# Mutations in a nanobody modelled against a Pseudomonas RelE/ParE toxin

The target was a RelE/ParE family toxin from a type II toxin-antitoxin system of Pseudomonas.

Target sequence: MKKIEVVFTSTGELSAKKLRHNLVQRRGKPVANQLVNKLIQSIMDRLSEHPLSCPVSPQASQLGVLHYREYNTDGYRVLYEYFPEEHLVTVALVLSQQQSVEQMLTDYCLLWMPDQLSF

The site centred on the target's strand from Glu5 to Phe8. Beside it lay helices carrying Glu13, Ile40 and Met44, and strands carrying Glu81, Phe83 and Leu88. The binder was a nanobody, numbered sequentially along its chain rather than by an antibody scheme.

Starting binder: QVQLQESGGGLVQPGGSLRLSCAASGSISSMNNVGWYRQTPGNQRELVATITGIGAANYADSLKGRFTISRENAENTVYLQMNSLKPEDTAIYYCKYIDAEFPRGHYDYWGQGTQVTVSS

A model of the two together, with the target as the first chain:
């Protein structure tokens, strides 16, 4: 079978970099790097092999957003979208469980769909 | 428009090394999601290695340990270091950039390819 390519959107990249920064402040650089590297490897491994193994995000679904699936691992949430015809996963958000999915979707993901959002 | 330029291909003896480069030109702010693919005649392009904007790399299982993908600090050039080359590594190597700037959607850009030939 073709291997699934896993990439990060700009919001996925920004949220992951923000998570690393916060962990450096709380845990120090060596521990934060170990935790984030482990998380990223887990994302790559799980989603490249089993992109359909995670449910549609329950919290995004409550907001009417049905296209993200949610991978929960080690106290982190990963919101992603799978494109089966293109053998591609795009990671849209990487969160700790202390972060609000509603706030992060509002701030990063919903605002980047201008045809469906107005301010 | 984005254009990708591969370089560094050529003829090399078995056991040798090559370093491929992929540079972007045009209206691109960063080349953050990049993959290397290769193709032999009569076959589909196969994934070799990918690197994401956060620096995570992934490799085809059979190639891990011999090939290394990396990004320079400017993030507009991605490299593929190929060591311990074998005749079966002979192929056209293509760079692919995936533009995924929005939380949804994406667009793929392909380079023209660079030939790698491993022959005694």
């Amino acid at each position: 079978m073709k291997k699934i390519e896993v990439v990060f959107t700009s919001t996925g990249e920004l949220s992951a970099k923000k998570l690393r920064h916060n962990l450096v402040q709380r845990r120090g650089k060596p521990v934060a790097n170990q935790l984030v590297n482990k998380l990223i490897q887990s994302i790559m491994d799980r989603l490249s092999e089993h992109p359909l193994s995670c449910p549609v995000s329950p919290q995004a679904s409550q907001l009417g957003v049905l296209h993200y699936r949610e991978y929960n691992t080690d106290g982190y949430r990963v919101l992603y979208e799978y494109f089966p015809e293109e053998h591609l996963v795009t990671v849209a958000l990487v969160l700790s469980q202390q972060q609000s999915v509603e706030q992060m979707l509002t701030d990063y993901c919903l605002l980047w769909m201008p045809d469906q959002l107005s301010f | 428009q984005v254009q990708l330029q591969e370089s560094g291909g050529g003829l090399v003896q078995p056991g040798g090394s090559l370093r491929l480069s992929c540079a972007a030109s045009g209206s691109i702010s960063s080349m953050n999601n990049v993959g290397w693919y290769r193709q032999t005649p009569g076959n589909q392009r196969e994934l070799v290695a990918t690197i994401t904007g956060i620096g995570a790399a992934n490799y085809a299982d059979s190639l891990k340990g011999r090939f290394t993908i990396s990004r320079e600090n400017a993030e507009n050039t991605v490299y593929l270091q190929m060591n311990s080359l074998k005749p079966e590594d002979t192929a056209i190597y293509y760079c692919k950039y995936i533009d995924a700037e929005f939380p949804r959607g994406h667009y793929d850009y392909w380079g023209q390819g660079t030939q790698v030939t491993v022959s005694s």

All structures and binding effects described here were predicted, not measured. Each mutant was made from, and compared with, the best design so far, termed the baseline.

## 1. E101D

The binder's Glu101, in CDR3, made a backbone hydrogen bond to the target's Ser10. The predicted verdict on E101D was unchanged binding, and the baseline stood. Aspartate packed on Ser10 and bonded to its side chain and backbone, but the binder's Ala100 lost its own bond to that serine, a trade that may have evened out.

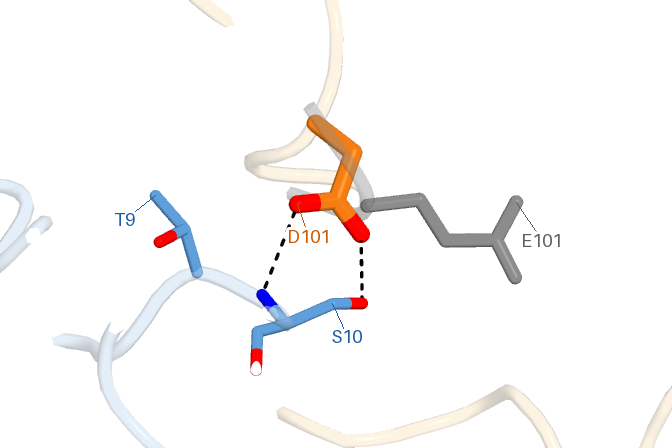
E101D beside the target's Thr9 and Ser10, with the old side chain gray, the new one orange and target residues blue. Only one of the repeated predictions is pictured each time, with dashes for its possible hydrogen bonds; some don't hold up in repeat predictions, and the text doesn't count them.

## 2. A100R/E101D

This mutant paired E101D with arginine at the binder's Ala100, which packed on the target's Thr9 and shared a backbone hydrogen bond with Ser10. The modelled effect on binding was negative. Arginine gave up both contacts for the target's Leu88 and Thr90, and the binder's Asn32 lost its bond to the target's Glu13. Since E101D alone was neutral, the long, charged arginine was the likelier cause.

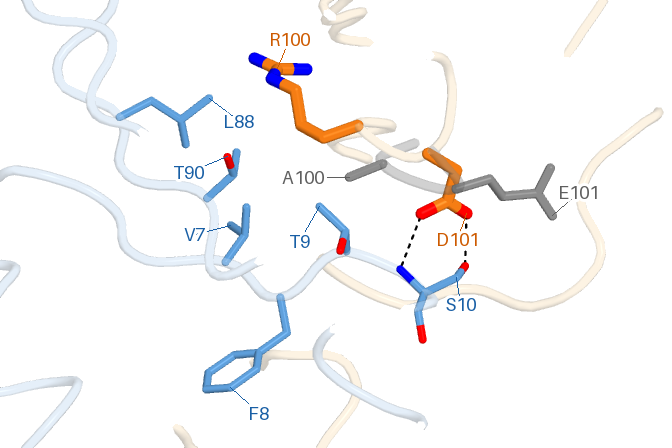
A100R/E101D with the target's Thr9, Ser10, Leu88 and Thr90.

## 3. E101D/R104K

Here E101D accompanied lysine at the binder's Arg104, in CDR3, which lay against the target's His67, bonded to it and formed a salt bridge with Glu81. The mutant was predicted to be on par with the baseline and was not adopted. Asp101 again engaged the target's Ser10, while lysine moved to Leu117, packing there and bonding to its backbone. These contacts may have compensated for the salt bridge.

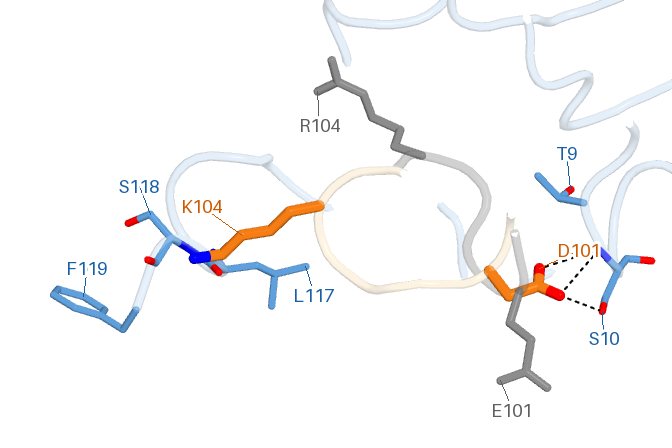
E101D/R104K with the target's Thr9, Ser10 and Leu117, the old binder superimposed on the new pose.

## 4. A100N

Asparagine replaced the binder's Ala100, the neighbour of the target's Thr9 and Ser10. This lowered predicted affinity. Packing on Thr9 survived, but the backbone bond to Ser10 did not, and the binder's Ala56 left the target's Met44. The polar amide found no bonding partner, so it may have been a poor fit.

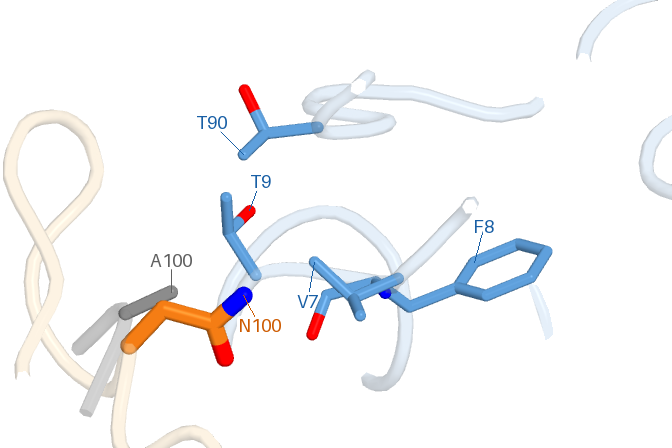
A100N beside the target's Val7, Phe8, Thr9 and Thr90.

## 5. Y59G

The binder's Tyr59, in CDR2, bonded through its backbone to the target's Lys3. Y59G appeared inconsequential for predicted binding and was not retained. Glycine only grazed Lys3, suggesting that neither the ring nor that bond contributed much.

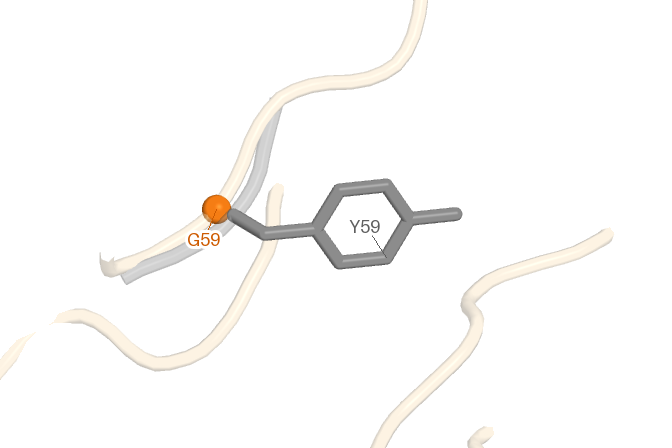
Y59G, with no target residue near enough to be drawn.

## 6. K96R

The binder's Lys96, at the base of CDR3, formed a salt bridge with the target's Glu5. The computed verdict on K96R was improved binding, and it became the baseline. Arginine kept the bridge and added a hydrogen bond to the backbone of the target's Glu86. Its broad guanidinium group probably served both partners at once, outweighing lost packing between the binder's Ala56 and the target's Met44.

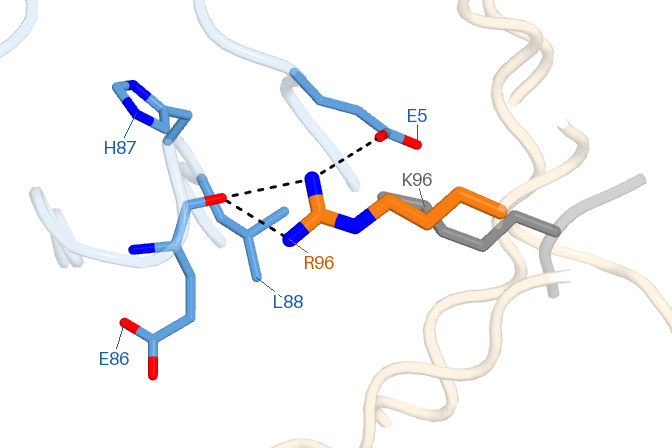
K96R with the target's Glu5, Glu86, His87 and Leu88.

## 7. P103R

In the new baseline, the binder's Pro103, in CDR3, rested on the target's Leu110. The predicted effect of P103R was strongly negative. Arginine packed on the target's Pro114 instead, the binder shifted, and CDR2 lost contacts with the target's Met44 and Lys3. Proline's rigidity may have held the loop in a suitable shape.

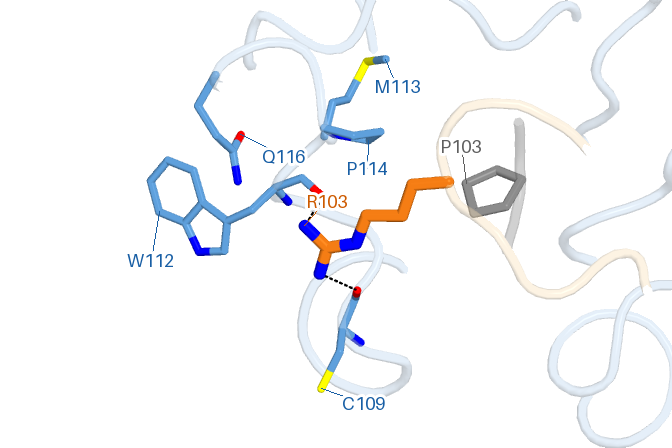
P103R near the target's Cys109, Trp112 and Pro114, the old binder superimposed on the new pose.

## 8. M31F

The binder's Met31, in CDR1, had no persistent contact with the target. M31F was predicted to be a poorer binder than the baseline. Phenylalanine made no lasting contact either, so the interface offered no explanation.

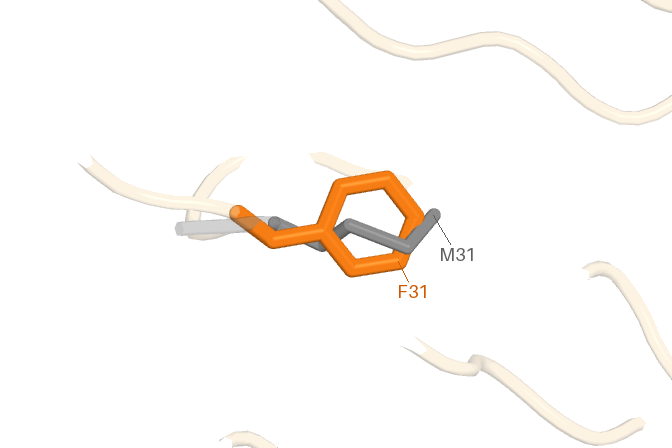
M31F, with no target residue within drawing range.

## 9. G53D/E101Y

The binder's Gly53, in CDR2, skimmed the target's Glu13, and its Glu101 made a backbone bond to the target's Ser10. Together, G53D and E101Y lowered predicted affinity sharply. Aspartate gained a salt bridge with the target's Lys17 but sat near the like-charged Glu13, while tyrosine held no stable contact. Binder contacts with the target's Met44 and Lys3 were also lost. Charge repulsion and the loss at Ser10 were both plausible causes and could not be separated.

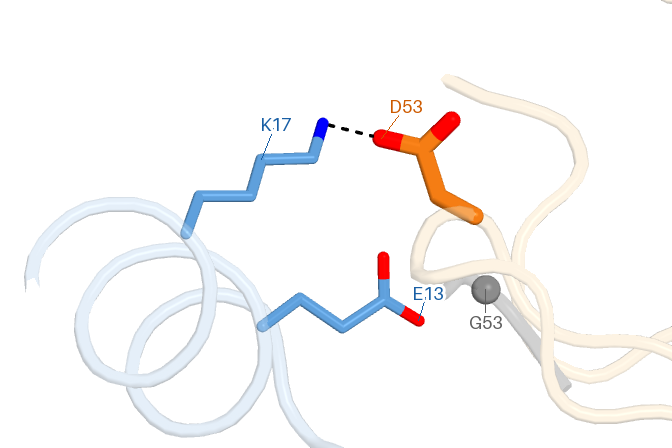
G53D with the target's Glu13 and Lys17.

## 10. N33Y

The binder's Asn33, in CDR1, packed on the target's Val7 and bonded to the backbone of Phe8. N33Y appeared highly detrimental to modelled binding. Tyrosine still touched Val7, but the bond vanished and the binder moved, with its Thr52 leaving the target's Phe8. A compact amide probably reached the strand's backbone in a way that a bulky ring could not.

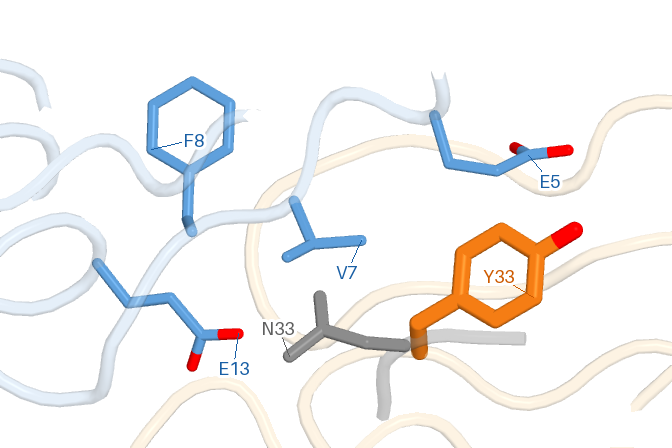
N33Y with the target's Glu5, Val7, Phe8 and Glu13.

## 11. N58I

The binder's Asn58, in CDR2, lay against the target's Met44. The predicted verdict on N58I was greatly reduced binding. Isoleucine touched both Ile40 and Met44 on the target, yet the pose changed and the binder's Ile54 left the target's Phe8. The added hydrophobic contact seemed to come at the expense of the surrounding fit.

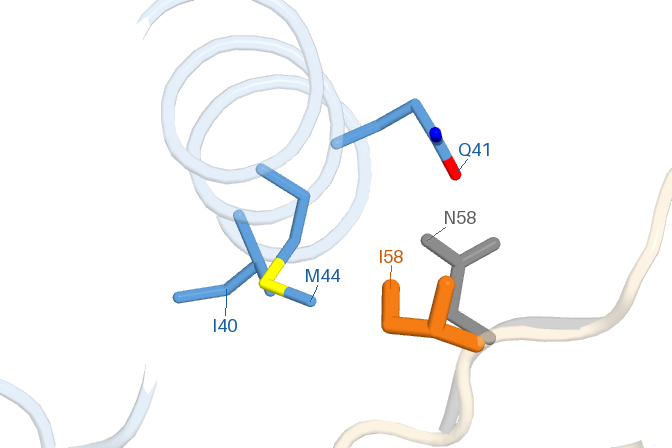
N58I with the target's Ile40, Gln41 and Met44, the old binder superimposed on the new pose.

## 12. I98T

The binder's Ile98, in CDR3, spanned the target's Val7 and Leu88. The computed effect of I98T on binding was markedly negative. Threonine reached only Val7, and the binder's Ala100 lost its backbone bond to the target's Ser10. The smaller, polar side chain probably left this hydrophobic patch underfilled.

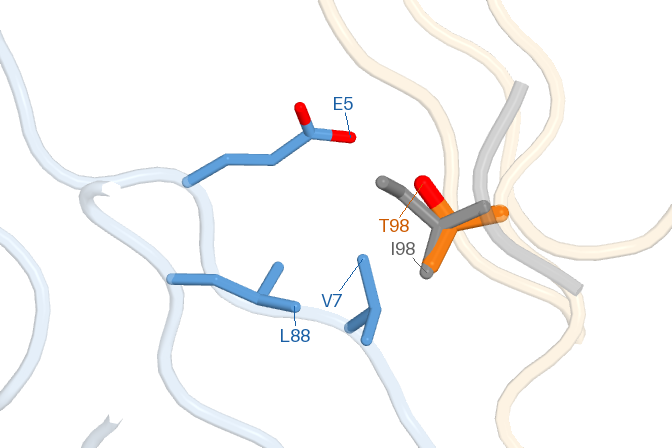
I98T with the target's Glu5, Val7 and Leu88.

## 13. H106L

The binder's His106, in CDR3, packed on the target's Phe83 and Leu88. H106L was predicted to bind far more weakly than the baseline. Leucine found no durable contact, and the binder was displaced, losing its bonds to the target's Lys3. Hydrophobicity alone was apparently insufficient, and the flat ring may have mattered.

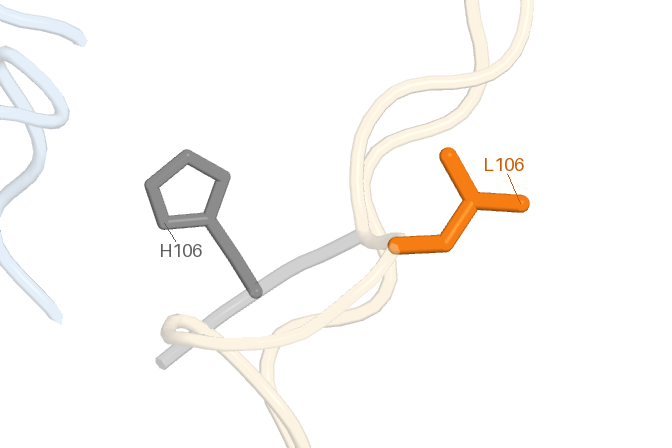
H106L, with the old binder superimposed on the new pose and no target residue close enough to draw.

## 14. A56G/A57T

In the binder's CDR2, Ala56 and Ala57 lightly brushed the target's Ile40 and Gln41, respectively. A56G/A57T raised predicted affinity and joined K96R in the baseline. Glycine remained marginal at the interface, while Thr57 made a backbone hydrogen bond to the target's Gln41. The binder's Asn58 gained bonds to the target's Ser48 and the backbone of Met44. The segment probably settled better against this helix, although neither mutation could be credited alone.

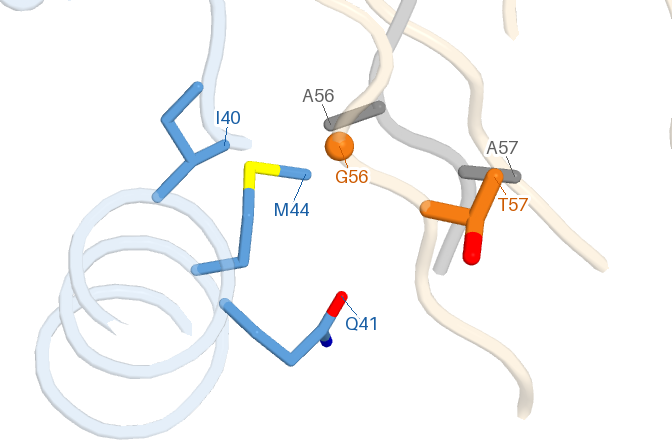
A56G/A57T with the target's Ile40, Gln41 and Met44.

## 15. A100T

Threonine replaced the binder's Ala100, which still packed on the target's Thr9 and bonded to the backbone of Ser10. A100T appeared beneficial to predicted binding and was carried forward. Threonine kept only the Thr9 contact, while the binder's Gly35 and Leu47 engaged the target's Glu5 as its Thr50 withdrew. Because asparagine had also kept Thr9 and lost Ser10, those contacts did not explain the gain. A short, branched side chain may have seated the binder better than asparagine or arginine did.

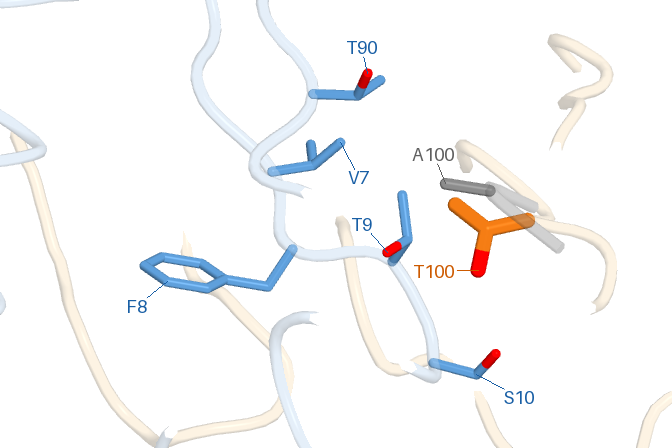
A100T with the target's Val7, Thr9, Ser10 and Thr90.

## 16. G53S

Serine replaced the binder's Gly53, which made only glancing contact with the target's Glu13. The modelled verdict was reduced binding, and the baseline stood. Serine hardly touched Glu13 either, and the binder's Asn32 lost its bond to that residue, though its Thr50 regained the target's Glu5. Together with the aspartate-containing mutant, this suggested that the loop tolerated a side chain here poorly.

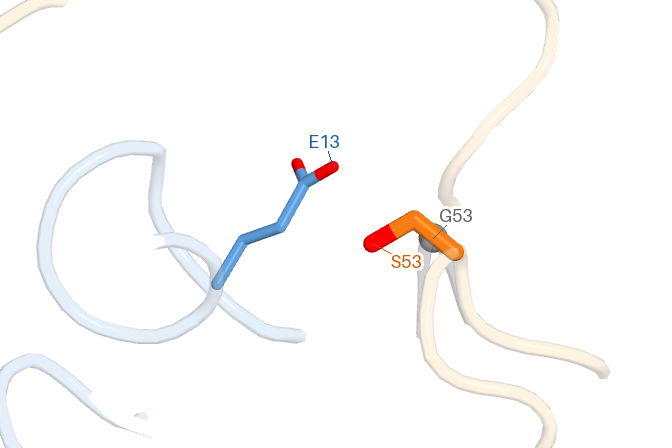
G53S beside the target's Glu13.

## The resulting design and the target's preferences

The best design carried A56G/A57T/K96R/A100T. It had a confidently modelled interface and was predicted to bind far better than the starting nanobody.

Final binder: QVQLQESGGGLVQPGGSLRLSCAASGSISSMNNVGWYRQTPGNQRELVATITGIGGTNYADSLKGRFTISRENAENTVYLQMNSLKPEDTAIYYCRYIDTEFPRGHYDYWGQGTQVTVSS

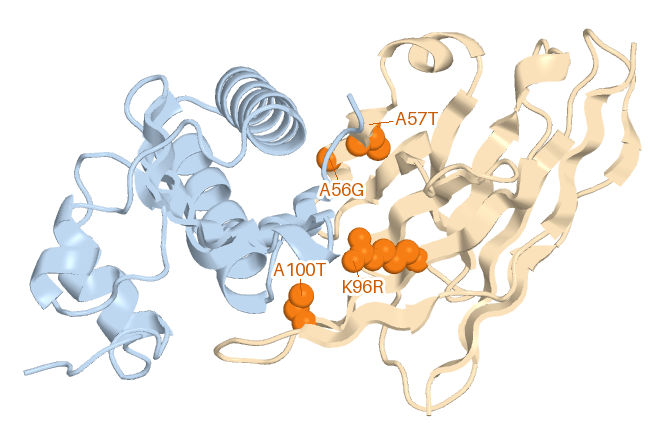
The final complex, with the target pale blue, the binder pale orange and side chains that differ from the start as orange spheres.

The predictions favored a binder anchored along the target's strand from Glu5 to Phe8. Binder position 96 suited arginine, linking the target's Glu5 and Glu86, and position 33 suited a compact amide bonding to the backbone of the target's Phe8. Position 98 called for a hydrophobic side chain spanning the target's Val7 and Leu88, position 106 for histidine against its Phe83 and Leu88, and position 100 for threonine beside its Thr9.

Along the target helix bearing Met44, the models preferred the binder's Gly56 and Thr57 as a pair, with a polar Asn58. They also favored keeping the binder's Gly53, Pro103 and Met31, whereas its positions 59, 101 and 104 tolerated glycine, aspartate and lysine, respectively, the last tested only alongside Asp101. The changes to avoid, by these predictions, were bulky residues at binder positions 31 and 33, arginine at 100 or 103, asparagine at 100, a smaller polar residue at 98, a side chain at 53, and aliphatic replacements at 58 or 106.